# Side-chain replacements in a minibinder against a peptidase U32 C-terminal domain protein

The target is a bacterial peptidase family U32 C-terminal domain-containing protein.

Target sequence: MAKGVINLKQVGQVTHYYDKISVAVINLSSKLKVGETVKFSHHDDEFTQTVSSMQKDHQVIEKAGKGEEIAIKTDKKVKSGDKVYLVS

Starting binder sequence: SEENAGLNPEERIENGKHLLKILVILSFAEMRQAAKKMRKEGSSEEEILATIRGKIDYMLRLMKLVIKDALN

Backbone model:
């Protein structure tokens, strides 16, 4: 069995990555809250991380929903187009 | 850098300002969360301050890179 093709919900997609500061801009297709764990899928690579903070419109936010574009710091490099899934 | 490719000097400055705002906002949010977590885990005040100082130093290094790229 390949990587777990199990029913993780996609919550967003990376629209831009600021490599110099390790920040991903994500367009959300579902709600996301600080404290949740997400998985970034990058071709054959994937990793999980906790969402320790989120920013929108130069403000720290605790939650965001469908259609919102937010920024988070990532533990590893990602690219535009990478998918974001909710793990817990 | 790729972030500034094809930008004129004024656009490079504006992009740099944008990046600095994002960096500072998320860095301080990270520092608050780290301090909160360490306090729950029983870390001493000295250990927490040392960790925060390290994160500030890292943020300052990234700020310098952003500023350098914006001015070149």
């Amino acid at each position: 069995m390949a990587k777990g093709v199990i029913n993780l919900k996609q919550v967003g997609q990376v629209t831009h990555y600021y490599d110099k500061i390790s920040v991903a801009v994500i367009n959300l297709s579902s709600k996301l809250k600080v404290g949740e764990t997400v998985k970034f899928s990058h071709h054959d690579d994937e990793f999980t991380q906790t969402v320790s903070s989120m920013q929108k419109d130069h403000q720290v936010i605790e939650k965001a929903g469908k259609g919102e574009e937010i920024a988070i710091k990532t533990d590893k490099k990602v690219k535009s187009g990478d998918k974001v899934y909710l793990v817990s | 850098s790729e972030e500034n490719a094809g930008l004129n000097p004024e656009e490079r400055i504006e992009n740099g300002k944008h990046l600095l705002k994002i960096l500072v906002i998320l860095s301080f949010a990270e520092m608050r969360q780290a301090a909160k977590k360490m306090r729950k885990e029983g870390s001493s005040e000295e250990e927490i301050l040392a960790t925060i100082r390290g994160k500030i130093d890292y943020m300052l290094r990234l700020m310098k890179l952003v500023i350098k790229d914006a001015l070149n």

All structures and binding outcomes here are computed predictions, with no experiment behind them.

## Around target I21 and S53

The first mutant carries L62→Q in binder helix 2, where leucine only grazes target K20 and I21. Its predicted engagement with the target strengthens, and it becomes the incumbent, the design on which further replacements are made. Q62 rests against target I21 and hydrogen-bonds to its backbone, suggesting that an amide can use a polar group that leucine cannot.

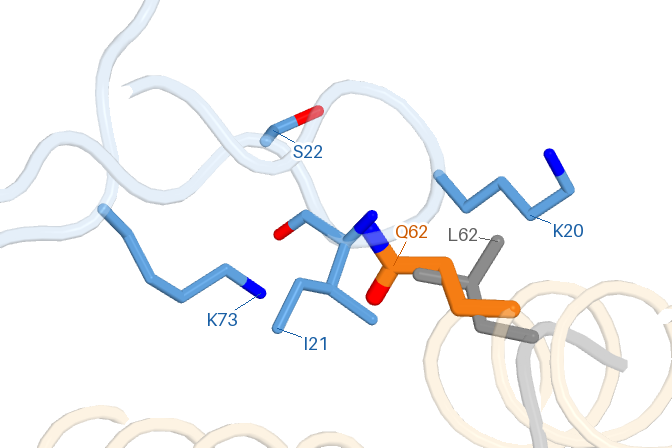
L62→Q near target K20, I21, S22 and K73, with the old side chain in gray, the new one in orange and target residues in blue. Only one of the repeated predictions is pictured each time, with dashes for its possible hydrogen bonds; only those that persist from model to model count as bonds in the text.

L26→R replaces a helix 1 leucine nestled among target V23, S53, M54, Q55, A71, I72 and K73. In predicted binding, this is a step backward from the incumbent. R26 keeps only K73 from that set and hydrogen-bonds to the target I21 backbone, while binder Q62 loses its bond there and binder E30 loses its salt bridge to target K73. A charged side chain probably suits this largely nonpolar pocket poorly.

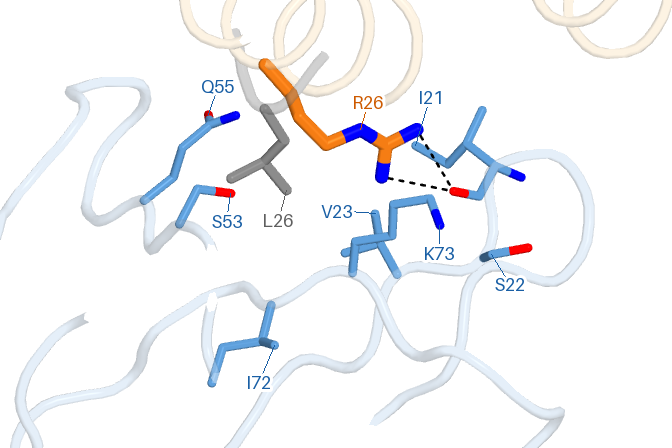
L26→R among target I21, V23, S53, Q55 and K73.

N15→H and Q33→N alter a binder residue with no steady contact and one that brushes target S52, respectively. Modelled affinity improves, and both are carried forward. H15 lightly touches target Y18, N33 hydrogen-bonds to the target S52 backbone, and binder L26 gains a backbone hydrogen bond with target S53. The shorter amide may fit better, but neither replacement is tested alone.

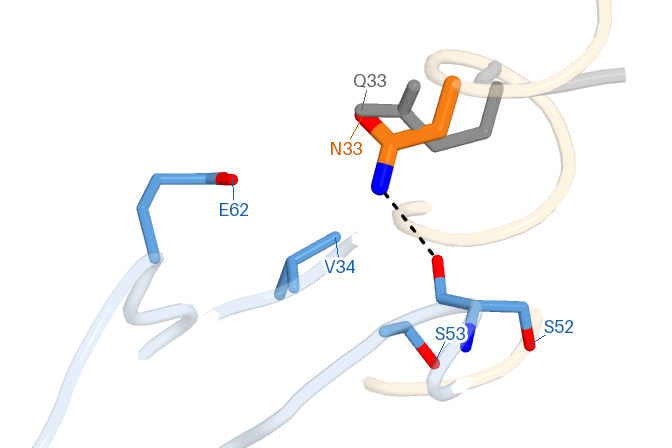
Q33→N near target V34, S52, S53 and E62.

L26→F enlarges the binder's pocket residue, and L65→S replaces a leucine at the fringe of target K20. The mutant is computed to be about equivalent to the incumbent and is not kept. F26 meets the same pocket residues and S65 hydrogen-bonds to target K20, while some packing against target Y18, I21 and V60 is lost. The pocket appears to accept a larger hydrophobic group, though opposing effects could cancel.

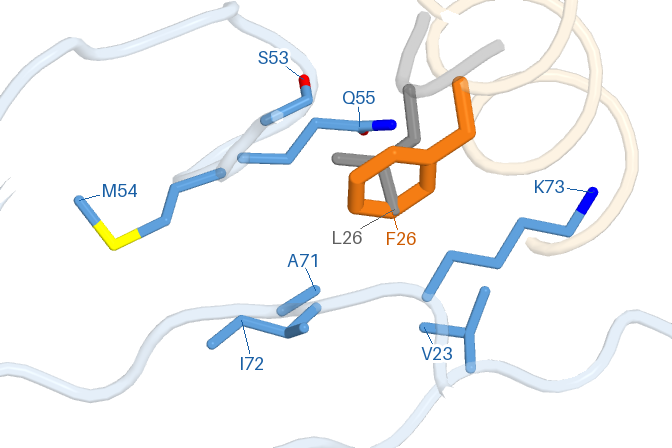
L26→F among target V23, S53, M54, Q55, A71, I72 and K73.

R32→N shortens a binder residue that skims target V60 and E62, while Q62→F removes the amide bonded to target I21. The binder is expected to hold the target less tightly, so the incumbent stays. N32 has no steady contact, and F62 lies against target K20. The lost backbone bond is a plausible cause, although R32→N may contribute.

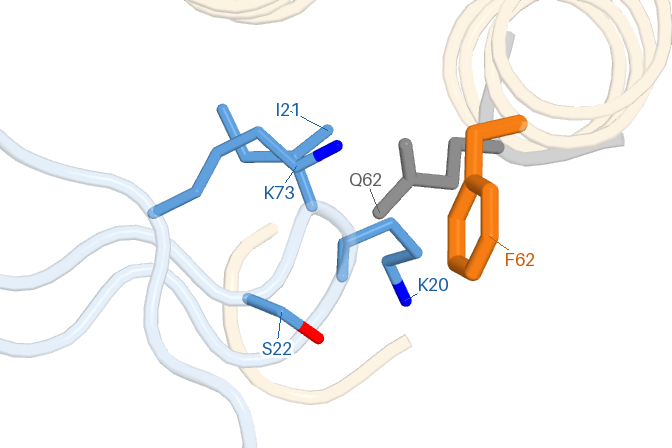
Q62→F near target K20, I21, S22 and K73.

## The flanks of the pocket

L23→I changes a binder contact with target I21, and E30→D shortens the glutamate that touches target S52 and pairs with K73. Predicted engagement remains steady, and neither is retained. I23 reaches target I21 and K73, while D30 trades the salt bridge for a hydrogen bond to target S52. The bridge thus seems replaceable.

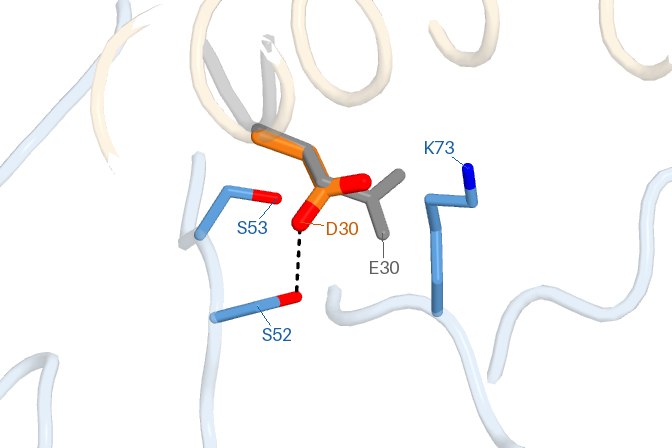
E30→D beside target S52, S53 and K73.

I25→T puts a smaller, polar residue where the binder contacts target Q55, H58 and V60. For modelled binding, it is neither a gain nor a loss, and the incumbent stands. T25 keeps only target Q55, which suggests that isoleucine's other contacts add little.

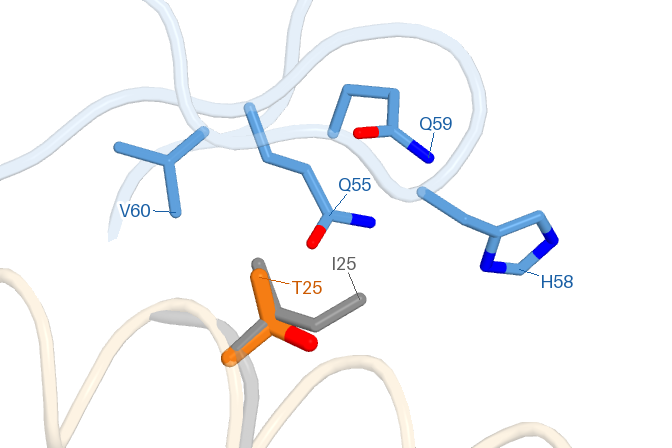
I25→T near target Q55, H58, Q59 and V60.

L23→F and L65→I replace binder leucines that touch target I21 and graze target K20, respectively. Computed affinity holds steady, and the pair is set aside. Both new residues keep the same partners, while binder Q62 shifts its backbone bond from target I21 to K20. Position 23 seems tolerant of different hydrophobic shapes.

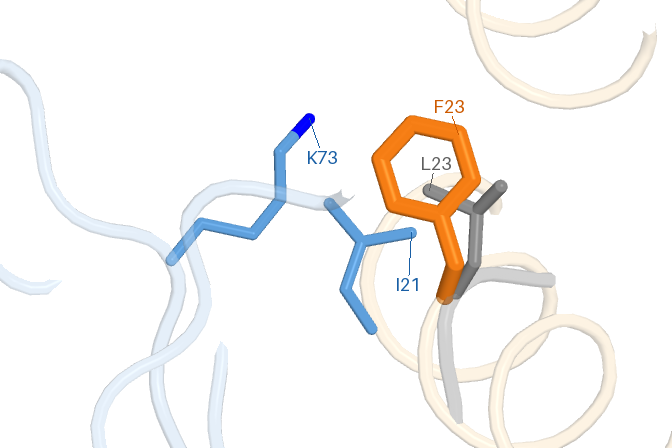
L23→F beside target I21 and K73.

## Around target Y18, K20 and I21

L19→R adds charge where the binder meets target Y18 and I21, and K21→L removes charge beside target H58. The prediction places this mutant level with the incumbent, which is retained. R19 keeps target Y18 but loses I21, and L21 still contacts target H58. The aliphatic stems of arginine and lysine may do much of what leucine does here.

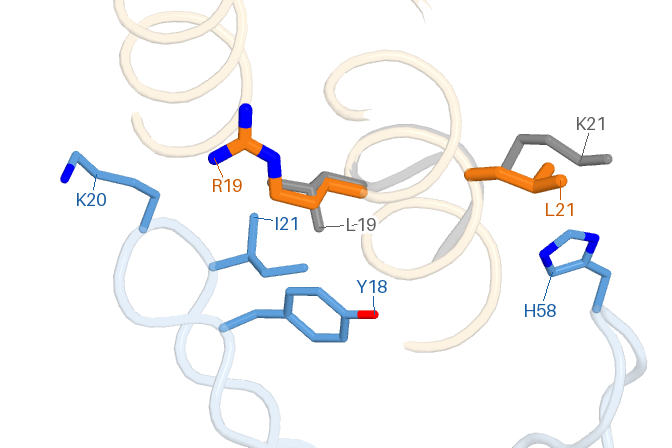
L19→R and K21→L with target Y18, K20, I21 and H58.

L19→Y places an aromatic ring at the same contact with target Y18 and I21. The binder is predicted to bind far less avidly, and leucine stays. Y19 keeps both partners and adds target K20, so the contacts do not explain the drop. A rigid ring may be harder to accommodate than leucine or flexible arginine.

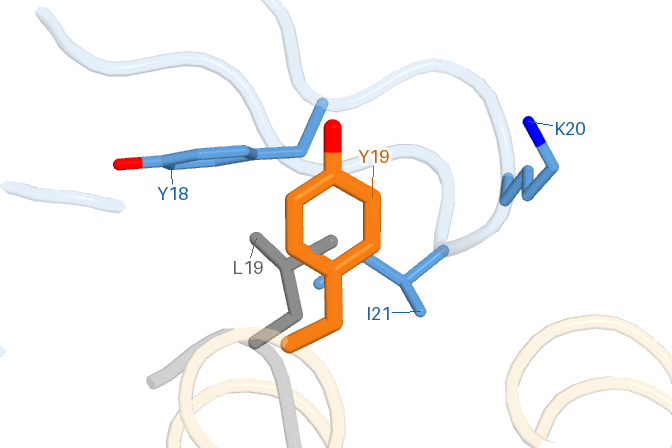
L19→Y beside target Y18, K20 and I21.

A29→T enlarges the binder alanine against target V60, and Q62→Y replaces the glutamine bonded to target I21. Modelled engagement fades sharply, and the mutant is dropped. T29 only brushes target S53 and V60, Y62 scarcely reaches target K20, and binder L26 loses target V23 and S53. Crowding near the pocket may compound the lost Q62 bond, but the effects cannot be separated.

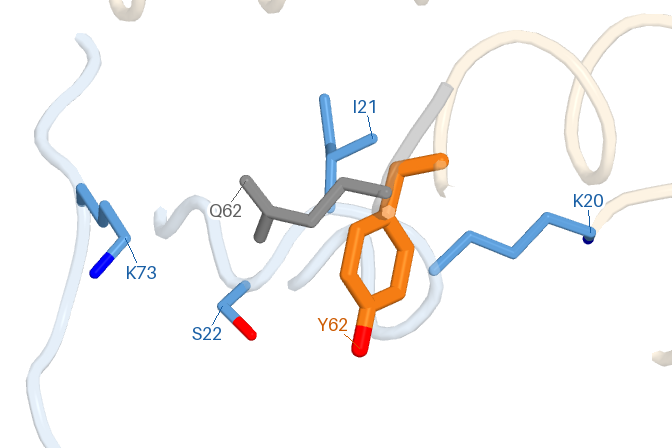
Q62→Y near target K20, I21, S22 and K73.

K64→R alters a binder helix 2 residue with no steady target contact. Predicted binding neither gains nor loses, and lysine is kept. R64 also finds no partner, consistent with a charge-preserving change outside the interface.

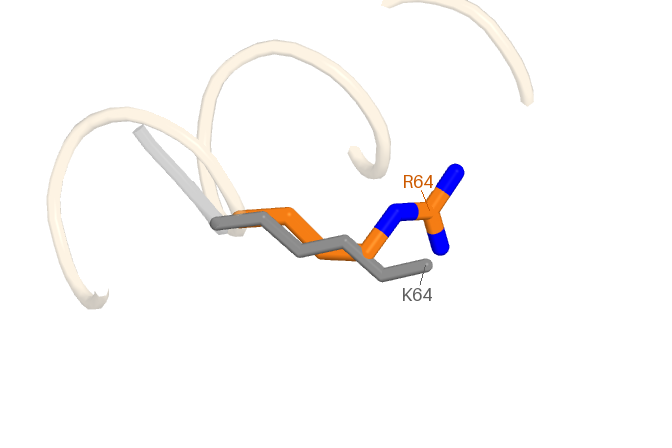
K64→R, with no target residue close enough to be drawn.

I22→V trims a binder side chain lying against target Y18, I21 and V23. Expected affinity is about the same, leaving the incumbent in place. V22 retains target I21 and V23 and exchanges Y18 for Q55, so the smaller branched residue apparently suffices.

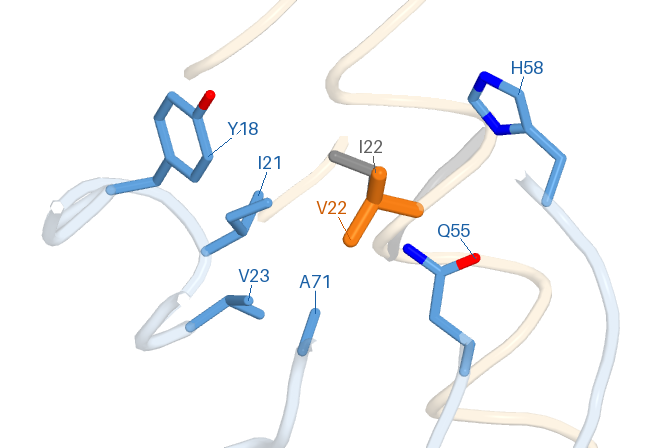
I22→V among target Y18, I21, V23 and Q55.

## Beside target K73 and K20

S1→T alters the binder's N-terminus, which grazes target K20, and E30→R reverses the charge beside target S52 and K73. The mutant is computed to be far worse than the incumbent and is discarded. T1 grazes target K20 as before, while R30 touches target S52 and K73 and forms a salt bridge with D75. Binder Q62 also gains hydrogen bonds to target S22 and K73. Repulsion between R30 and that lysine may outweigh these additions, though E30→R is not tested alone.

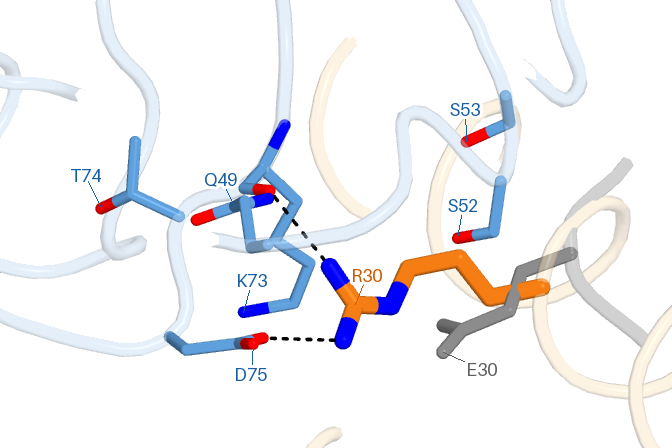
E30→R near target S52, S53, K73 and D75.

L19→E makes the binder's contact with target Y18 and I21 acidic, and Q62→L reverts the residue bonded to the target I21 backbone. The binder is expected to bind less avidly, and neither is kept. E19 pairs with target K20 and keeps Y18 but loses I21, while L62 touches I21 without a hydrogen bond. Binder L26 also loses its bond to target S53. The new salt bridge probably cannot offset these losses.

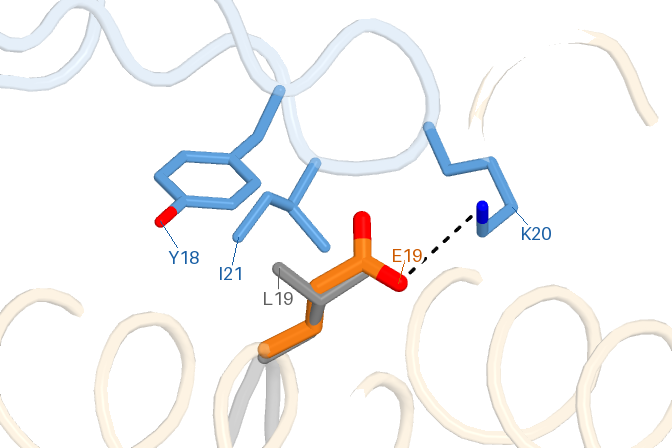
L19→E beside target Y18, K20 and I21.

E30→N neutralizes the binder's partner for target K73, and L65→W adds bulk at the edge of target K20. Predicted engagement stays level, and the incumbent remains. N30 hydrogen-bonds to the backbone and side chain of target S53, while binder L26 loses its bond there. W65 stays peripheral, and binder Q62 gains bonds to target K20, S22 and K73. Hydrogen bonding may again compensate for the salt bridge.

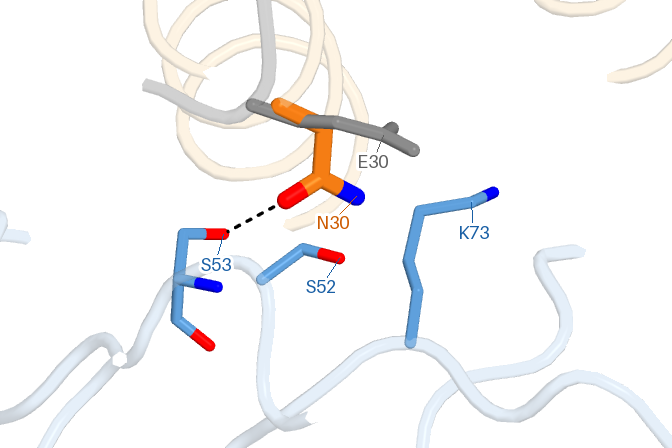
E30→N beside target S52, S53 and K73.

## Between target Y18 and H58

H18→F replaces a binder histidine hydrogen-bonded to target Y18, and I25→T again replaces the isoleucine against target Q55, H58 and V60. In predicted binding, the pair is an improvement over the incumbent, and both are carried forward. F18 lies against target Y18 and H58, T25 touches Q55, and binder I22 exchanges target Y18 for H58. Since I25→T alone is neutral, the gain probably comes from phenylalanine spanning the target's aromatic side chains, though it may depend on having T25 too.

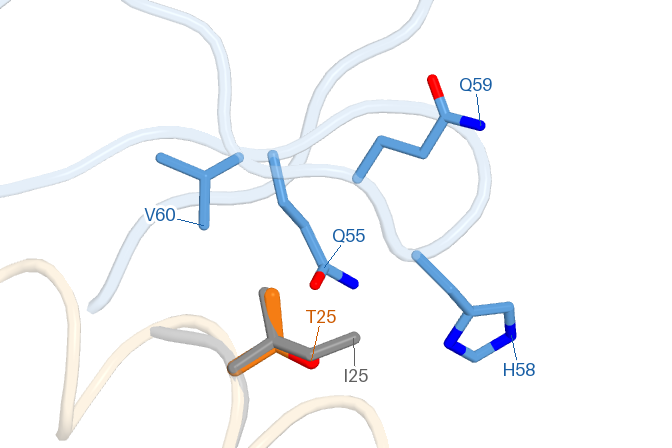
I25→T with target Q55, H58, Q59 and V60.

## The whole interface

The best design combines N15→H, H18→F, I25→T, Q33→N and L62→Q. It is predicted to bind far better than the starting binder, with a confidently modelled interface.

Final binder sequence: SEENAGLNPEERIEHGKFLLKILVTLSFAEMRNAAKKMRKEGSSEEEILATIRGKIDYMLRQMKLVIKDALN

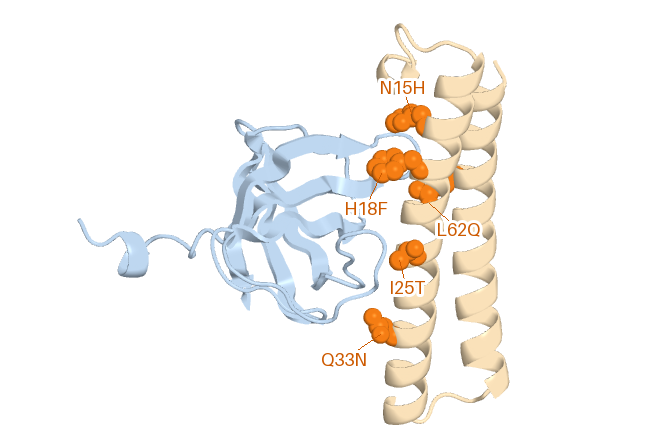
The final complex, with the target in pale blue, the binder in pale orange and side chains that differ from the start as orange spheres.

The predictions favor a hydrophobic face on binder helix 1, centered on leucine or a similarly nonpolar residue at 26 in the pocket around target V23, M54 and I72. Binder L19, a branched aliphatic residue at 22 and a hydrophobic one at 23 cover target I21, while F18 spans target Y18 and H58. At the edges, the favored amides reach the target backbone: binder Q62 at I21 and, less certainly, N33 at S52. Binder position 30 accepts an acid or a neutral amide, and positions 21, 25, 64 and 65 appear permissive.

The predictions argue against arginine at binder position 26 and tyrosine at 19. On the weaker evidence of paired replacements, they also disfavor a positive charge at 30, an aromatic residue at 62 and possibly added bulk at 29. Extra contacts alone do not ensure better predicted binding.